# Antibody edits at the Spo0A C-terminal domain

The binder, an antibody Fv, covers a largely helical surface and its neighbouring loops on a Bacillota protein containing the C-terminal domain of the sporulation initiation factor Spo0A. All structures and outcomes here are model predictions, and none has been tested experimentally.

Target sequence: MGSRRAVAVEYLLSLGFKPGNSGFYYLSDLITMRLSGEEIAPLSTCGYPKVGRKYKKSAATVDKSIQNAISGAWMRGDIDTLYLQFGNTVSSDRGKPGNLQFVFQACENLRCSRISGSGNEK

Starting design: VH: QVQLVQSGAEVKKPGASVKVSCKASGYTFTDYFISWVRQAPGQGLEWMGWIFPGNGDTSYNQKLQGRVTMTTDTSTSTAYMELRSLRSDDTAVYYCARIDPTTKYTITYWGQGTLVTVSS VL: DIVMTQSPDSLAVSLGERATINCKSSQSLLHSNLGKNNLTWYQQKPGQPPKLLIYWASTRDSGVPDRFSGSGSGTDFTLTISSLQAEDVAVYYCQSLLRGIITFGQGTKLEIK

Backbone model:
């Protein structure tokens, strides 16, 4: 449980997310919840209210904070690496993933890493 | 229409501070980064840093770190740049500029510029 | 840190003739998974703020005349004006954006010969 959150946090940091941003913590929680098998979709009626209750924020605030965190990562991070890992969620010419697409793809990327034995505990 | 309208020219003495404003309109202020760029007379463009109004995140040119602070007021769609401990070589036109963080991934619109003159 | 170097520092070109401005980056600007280079060109006319001409090394911004074109990849880039007009007298800047850091070239002054 703490191991999954630590893995999510470490992954987001590696992508250029800043830990001082609210959206960073919201993303960490959503990724952790989904890796643990908890339902988060649809985000507006499921994932965001769950996160919002924990942080005493509205679903709209959670949504916007996550959008902002992703924009920050796209600015700070290595855009070539981001496209390599998330390119199937956006066109090759532009853009960034939507919030749900990001969370689902991040979870898939982490699952593939664990299967490959990339240093995760077994 | 995207517009970035800056505050008027300023004359300052060495050691003072200056705060330049940049009022944005024609787009969602919290969706785009604001960069500050300056240009000394007859010289090229120098990047000072950027701020993301959506969450207040900043990045500063290391050469200016410690003297520059960038802030925003999202209720008025206004970005601010404050430069402290002014020196005569800080005389320049100061621009705010909007960065598209996704599609164009570069500065796309510029303010009209604000002349700051530092003289004894 | 990225260093952006333009050449020449200034040039004079006859009306209707071709002008060529070079920009070199100390680091590759190629994003190989995107297949694009994050290199931008700006035009700055006297007394005006800079204006976006070309982004992603070769894509003209809306409203930019066809005579402006950008090319190059990796570390070497070129802005070409195929048939110089009087209104093209300006200083031209290249710019990189890499991992949140913006760097400008020193500028190239273009004049009518």
């Amino acid at each position: 449980m703490g191991s999954r959150r630590a893995v999510a946090v470490e992954y987001l940091l590696s992508l250029g997310f800043k830990p001082g941003n609210s959206g960073f913590y919201y993303l960490s929680d959503l990724i952790t919840m989904r890796l643990s098998g908890e339902e988060i979709a649809p985000l507006s009626t499921c994932g965001y209210p769950k996160v919002g209750r924990k942080y005493k924020k509205s679903a709209a605030t959670v949504d916007k904070s996550i959008q902002n965190a992703i924009s920050g990562a796209w600015m700070r991070g290595d855009i070539d690496t981001l496209y390599l890992q998330f390119g199937n969620t956006v066109s090759s010419d532009r853009g960034k993933p939507g919030n749900l697409q990001f969370v689902f793809q991040a979870c898939e990327n982490l699952r593939c890493s664990r299967i490959s034995g990339s240093g995760n505990e077994k | 229409q995207v517009q970035l309208v800056q505050s008027g020219a300023e004359v300052k003495k060495p050691g003072a501070s200056v705060k330049v404003s940049c009022k944005a309109s024609g787009y969602t202020f919290t969706d785009y980064f604001i960069s500050w760029v300056r240009q000394a007379p007859g010289q090229g463009l120098e990047w000072m840093g950027w701020i993301f109004p959506g969450n207040g995140d900043t990045s500063y040119n290391q050469k200016l770190q410690g003297r520059v602070t960038m802030t925003t007021d999202t209720s008025t769609s206004t970005a601010y740049m404050e430069l402290r401990s002014l020196r005569s070589d800080d005389t320049a036109v100061y621009y705010c500029a909007r960065i598209d963080p996704t599609t164009k991934y570069t500065i796309t619109y510029w303010g009209q510029g604000t002349l700051v003159t530092v003289s004894s | 840190d990225i260093v952006m170097t333009q050449s020449p520092d200034s040039l004079a070109v006859s009306l209707g003739e071709r002008a060529t401005i070079n920009c070199k980056s100390s680091q590759s600007l190629l994003h190989s998974n995107l297949g694009k280079n994050n290199l931008t060109w700006y035009q700055q006319k006297p007394g005006q703020p800079p204006k976006l001409l070309i982004y992603w090394a070769s894509t003209r911004d809306s409203g930019v005349p066809d005579r402006f074109s950008g090319s190059g990849s990796g570390t070497d880039f070129t802005l070409t004006i195929s048939s110089l007009q009087a209104e093209d007298v300006a200083v031209y800047y290249c710019q990189s954006l890499l991992r949140g850091i913006i760097t400008f070239g020193q500028g190239t002054k273009l004049e009518i010969k």

Numbering runs sequentially along each chain. Antibody residues are marked heavy or light, and unmarked residues belong to the target. Each trial edits the incumbent, the best design so far, and is compared with it.

## Tyrosine in place of light Asn33

Following this CDR-L1 edit, predicted binding is essentially unaltered. Asparagine lies against Tyr83 and Leu84, whereas tyrosine meets only Tyr83. The ring brings no evident advantage, and the starting design remains the incumbent.

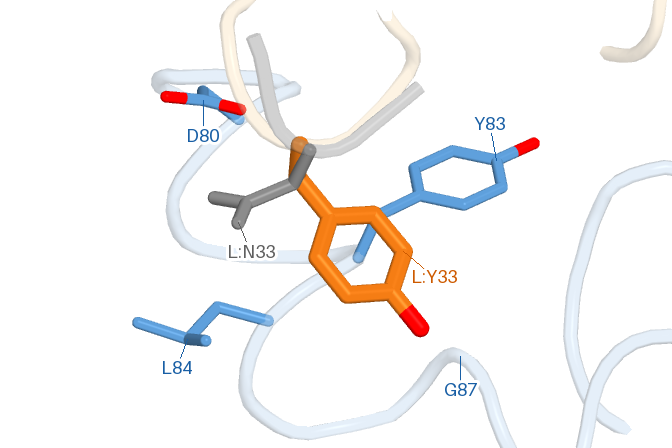
Tyrosine (orange) in place of light Asn33 (gray), with target Asp80, Tyr83 and Leu84 (blue). Each close-up shows one of several predicted models, with close polar atoms joined by dashes; a bond that most other predictions lack is treated as absent in the text.

## Tyrosine in place of heavy Asn55

Per the model, binding after this CDR-H2 edit moves downward. Asparagine rests on Asn21; tyrosine keeps that contact, adds a hydrogen bond to it, and reaches Asn68 and Ala69. These additions do not explain the loss, and asparagine stays.

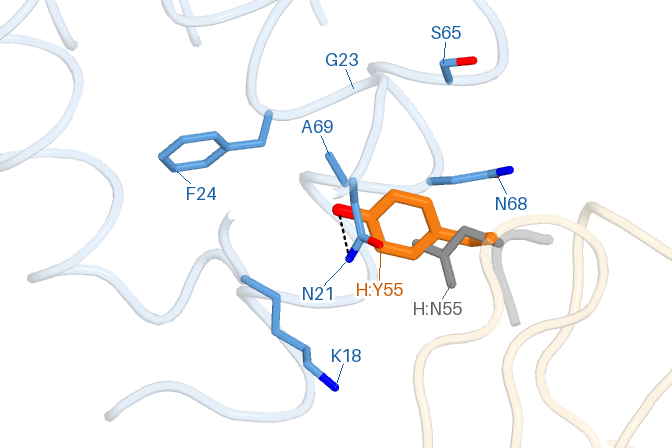
Tyrosine in place of heavy Asn55, with target Asn21, Asn68 and Ala69.

## Serine in place of heavy Phe52, tryptophan in place of light Gly100

For this variant, predicted binding strength shrinks sharply, and the antibody cannot be placed reliably. In the incumbent, heavy Phe52 (CDR-H2) covers Asn68 and Ser71, while light Gly100 (CDR-L3) forms a backbone-to-backbone hydrogen bond with Met75. Lost ring packing or crowding near Met75 could be responsible. Both edits are dropped.

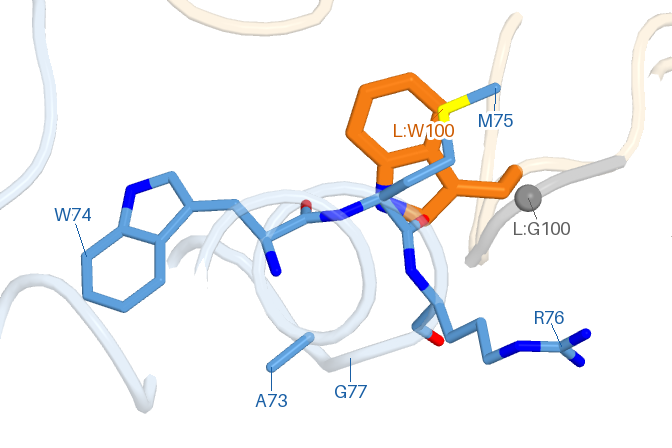
Tryptophan in place of light Gly100, overlaid on the earlier pose, with target Trp74, Met75 and Arg76.

## Serine in place of light Leu34

Following this CDR-L1 edit, predicted binding is reduced. Both side chains contact Tyr83, but small, polar serine probably covers the aromatic ring less well. Leucine is retained.

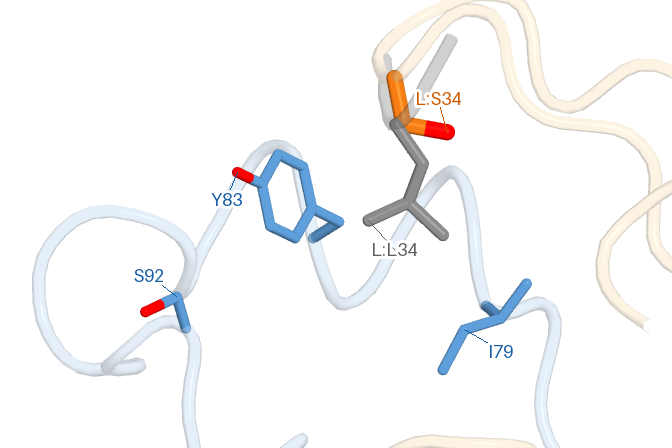
Serine in place of light Leu34, with target Ile79, Tyr83 and Ser92.

## Histidine in place of heavy Thr102

Per the model, binding after this CDR-H3 edit moves neither up nor down to any clear degree. Threonine sits against Gly95 and Lys96, while histidine only grazes these and Arg94. The looser fit appears tolerated, but the incumbent stands.

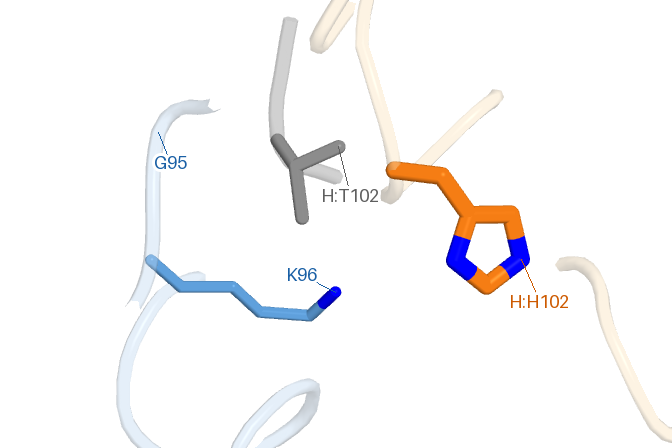
Histidine in place of heavy Thr102, with target Gly95 and Lys96.

## Serine in place of heavy Thr102, lysine in place of heavy Tyr105

For this CDR-H3 variant, predicted binding strength grows. Serine keeps threonine's contacts with Gly95 and Lys96 and adds a hydrogen bond to the Arg94 backbone, as does neighbouring heavy Thr103. Lysine preserves tyrosine's hydrogen bond to the Trp74 backbone and its contact with Ile79, but gives up packing against Trp74 and Met75.

The loop may settle better against the target, although this trial alone cannot apportion the credit. Both edits enter the incumbent.

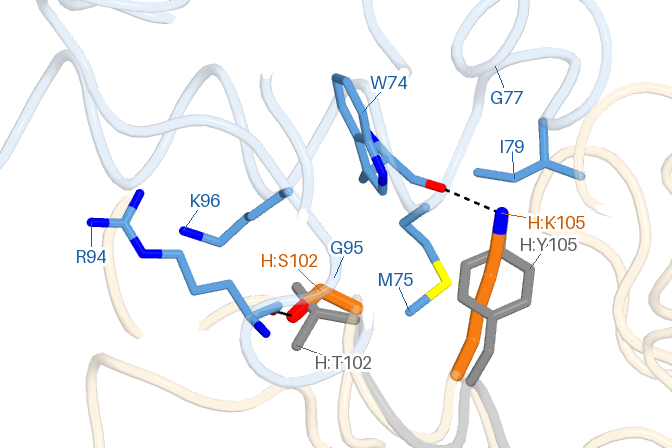
Serine and lysine in place of heavy Thr102 and Tyr105, with target Trp74, Ile79, Arg94, Gly95 and Lys96.

## Histidine in place of heavy Ile99

Following this CDR-H3 edit, predicted binding is reduced. Isoleucine packs against Met75, which histidine scarcely reaches. Heavy Asn55 gains contact with Asn68, but heavy Asp57 loses its packing on Lys18, heavy Thr58 its backbone hydrogen bond to Arg76, and heavy Ser102 its contact with Lys96. An aliphatic partner for the methionine seems to help seat the wider interface, and isoleucine stays.

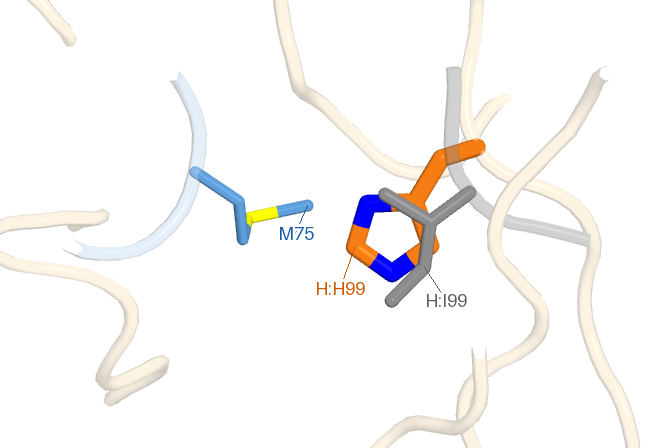
Histidine in place of heavy Ile99, with target Met75.

## Lysine in place of heavy Gly54, alanine in place of light Gly100

Per the model, binding after these edits moves far downward, and no dependable arrangement of the complex emerges. Both glycines hydrogen-bond through their backbones, heavy Gly54 (CDR-H2) to Asn68 and light Gly100 to Met75. A side chain at either site might obstruct so close an approach. Neither edit is kept.

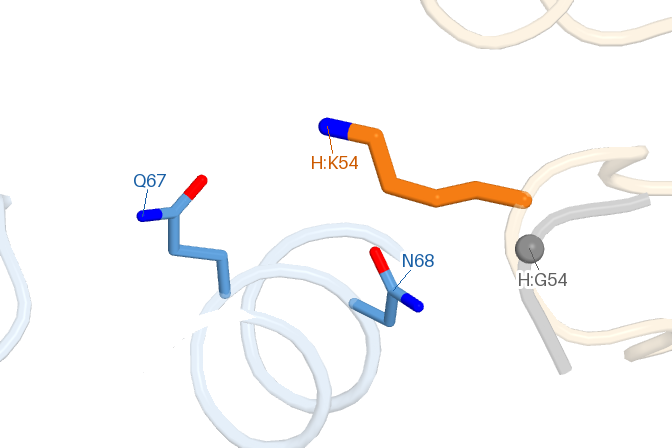
Lysine in place of heavy Gly54, with target Gln67 and Asn68.

## Tyrosine in place of heavy Asp31

For this CDR-H1 variant, predicted binding strength shrinks greatly. Aspartate forms a salt bridge with Lys64, whereas neutral tyrosine merely leans on it. A backbone hydrogen bond from light Asn33 to Asp80 also disappears. The missing charge pair is the likeliest cause, and aspartate is retained.

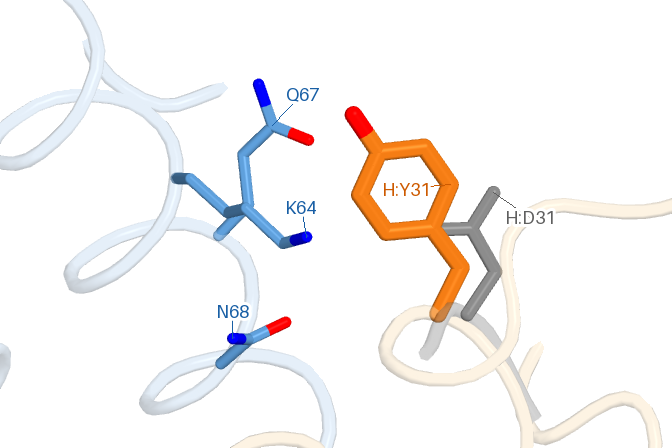
Tyrosine in place of heavy Asp31, with target Lys64, Gln67 and Asn68.

## Serine in place of heavy Pro101

Following this CDR-H3 edit, predicted binding is largely unaltered. Proline only brushes Ser71, Trp74 and Met75. Serine packs against Met75, but heavy Thr103 loses its hydrogen bond to the Arg94 backbone. The changes may offset each other, and proline stays.

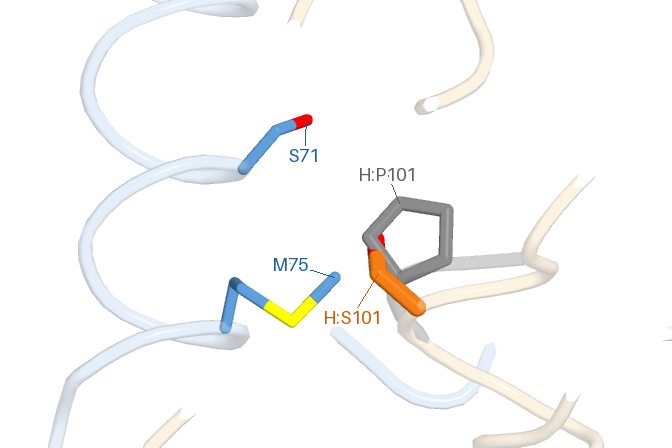
Serine in place of heavy Pro101, with target Ser71 and Met75.

## Glutamine in place of heavy Phe52

Per the model, binding after this edit stays about level. Glutamine gives up the ring's contact with Ser71, but still packs against Asn68 and hydrogen-bonds to its backbone. Heavy Thr30 also gains a hydrogen bond to Lys64. Polar contacts plausibly compensate for lost packing, and the incumbent is unchanged.

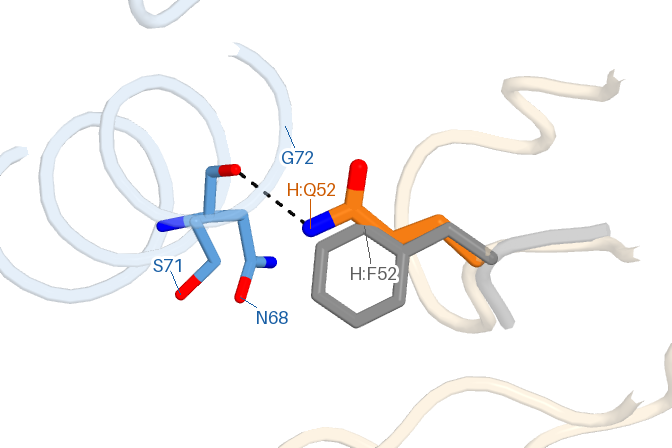
Glutamine in place of heavy Phe52, with target Asn68, Ser71 and Gly72.

## Glutamine in place of heavy Asp31, aspartate in place of heavy Phe52

For this variant, predicted binding strength shrinks steeply. Glutamine forfeits the salt bridge and only skims Lys64 and Gln67. Aspartate hardly reaches Asn68 and leaves Ser71, although heavy Pro101 now packs against Ser71 and Met75. The result fits a need for negative charge opposite Lys64, but removing the ring may contribute. Both edits are discarded.

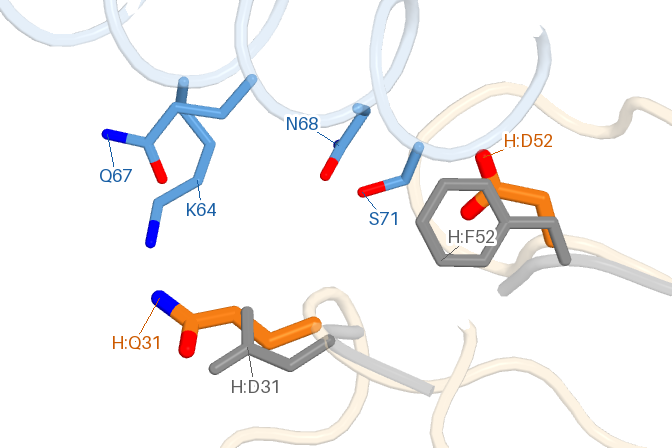
Glutamine and aspartate in place of heavy Asp31 and Phe52, with target Lys64, Gln67, Asn68 and Ser71.

## Threonine in place of heavy Ser102

Following this reversion, predicted binding is enhanced. Threonine keeps serine's hydrogen bond to the Arg94 backbone and its contacts with Gly95 and Lys96, and also packs against Trp74, probably through its extra methyl group.

This new incumbent differs from the start only by heavy Lys105, which isolates the lysine as beneficial. Removing the tyrosine ring may let heavy Thr102 approach Trp74.

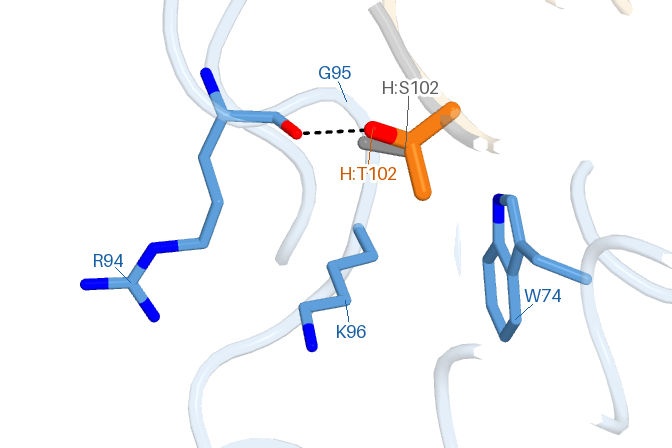
Threonine in place of heavy Ser102, with target Trp74, Arg94, Gly95 and Lys96.

## Tyrosine in place of heavy Phe52

Per the model, binding after this edit moves downward. Tyrosine covers Asn68 and Ser71 as phenylalanine does, and adds a hydrogen bond to Asn68. The contacts leave the decline unexplained, and phenylalanine stays.

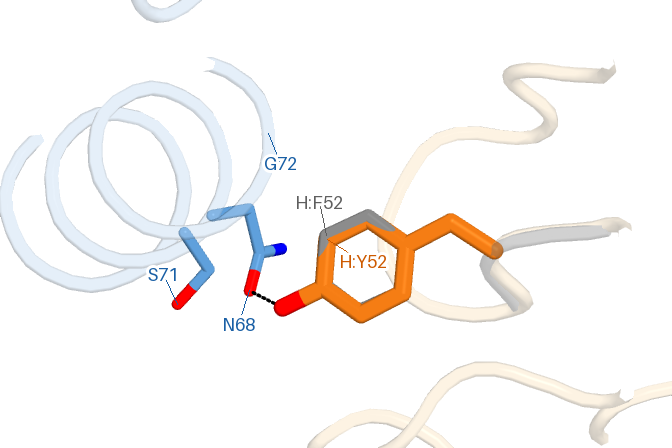
Tyrosine in place of heavy Phe52, with target Asn68, Ser71 and Gly72.

## Valine in place of heavy Thr103

For this CDR-H3 variant, predicted binding strength grows. Both residues pack against Arg94, so no new contact accounts for the gain. Valine has a methyl where threonine has a hydroxyl, which may better suit the aliphatic part of the arginine. It joins the incumbent.

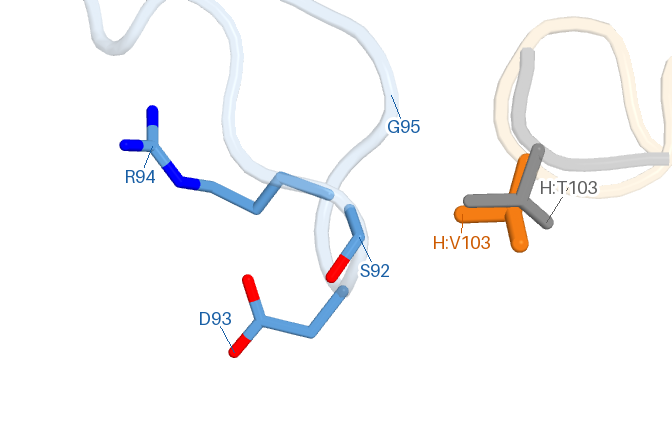
Valine in place of heavy Thr103, with target Asp93, Arg94 and Gly95.

## Valine in place of heavy Pro101, leucine in place of light Gly100

Following these edits, predicted binding is greatly reduced, and the antibody's position becomes uncertain. In the incumbent, heavy Pro101 packs against Met75 and light Gly100 bonds to its backbone. Every variant replacing this glycine lacks a reliable pose, which casts suspicion on that change, although it is never tested alone. Neither edit is adopted.

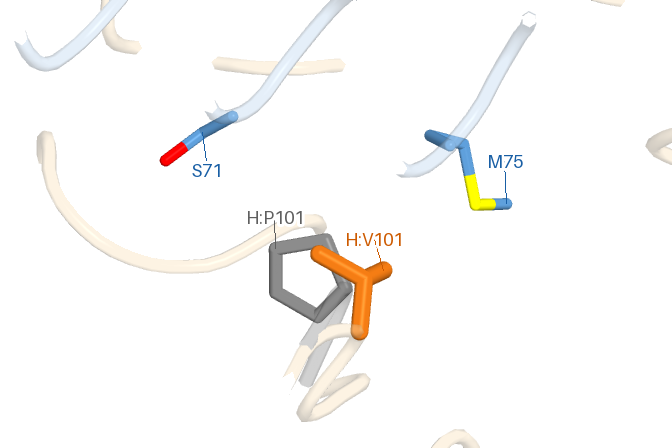
Valine in place of heavy Pro101, with target Ser71 and Met75.

## The resulting design

The best design carries valine in place of heavy Thr103 and lysine in place of heavy Tyr105. Its interface is modelled with confidence, and it is predicted to bind far better than the start.

Final design: VH: QVQLVQSGAEVKKPGASVKVSCKASGYTFTDYFISWVRQAPGQGLEWMGWIFPGNGDTSYNQKLQGRVTMTTDTSTSTAYMELRSLRSDDTAVYYCARIDPTVKKTITYWGQGTLVTVSS VL: DIVMTQSPDSLAVSLGERATINCKSSQSLLHSNLGKNNLTWYQQKPGQPPKLLIYWASTRDSGVPDRFSGSGSGTDFTLTISSLQAEDVAVYYCQSLLRGIITFGQGTKLEIK

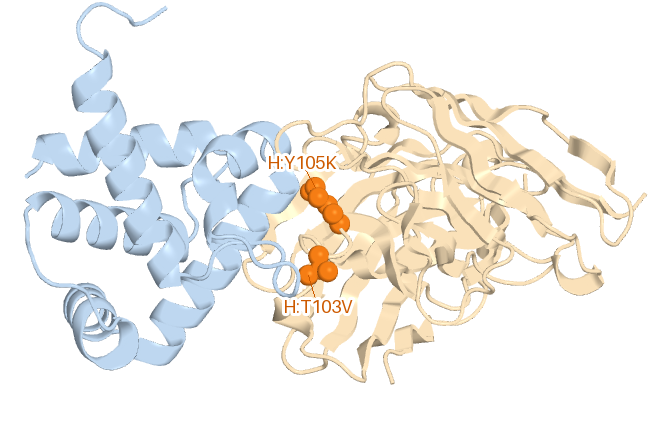
The final complex, with the target pale blue, the binder pale orange and side chains that differ from the start as orange spheres.

## What this target wants from a binder

The predictions favor a largely nonpolar enclosure for Met75, formed by heavy Phe33, Trp50, Ile99 and Pro101 and light Leu97, with light Gly100 bonding to its backbone. They favor acidic partners for the basic residues: heavy Asp31 for Lys64 and, though never varied, heavy Asp57 for Lys18 and Arg76. Tyr83 is best served by hydrophobic light Leu34, while light Ser32 and Asn33 hydrogen-bond to Asp80.

In CDR-H3, the preferred set is threonine at heavy 102 between Trp74 and the Arg94–Lys96 loop, valine at heavy 103 against Arg94, and lysine at heavy 105 reaching the Trp74 backbone. Phenylalanine or glutamine at heavy 52 suits Asn68.

The predictions argue against neutralizing heavy Asp31, placing polar residues at heavy 99 or light 34, and putting tyrosine at heavy 52 or 55, despite the added hydrogen bonds. Light Gly100 and, less certainly, heavy Gly54 are best left without side chains, although that evidence comes only from paired edits.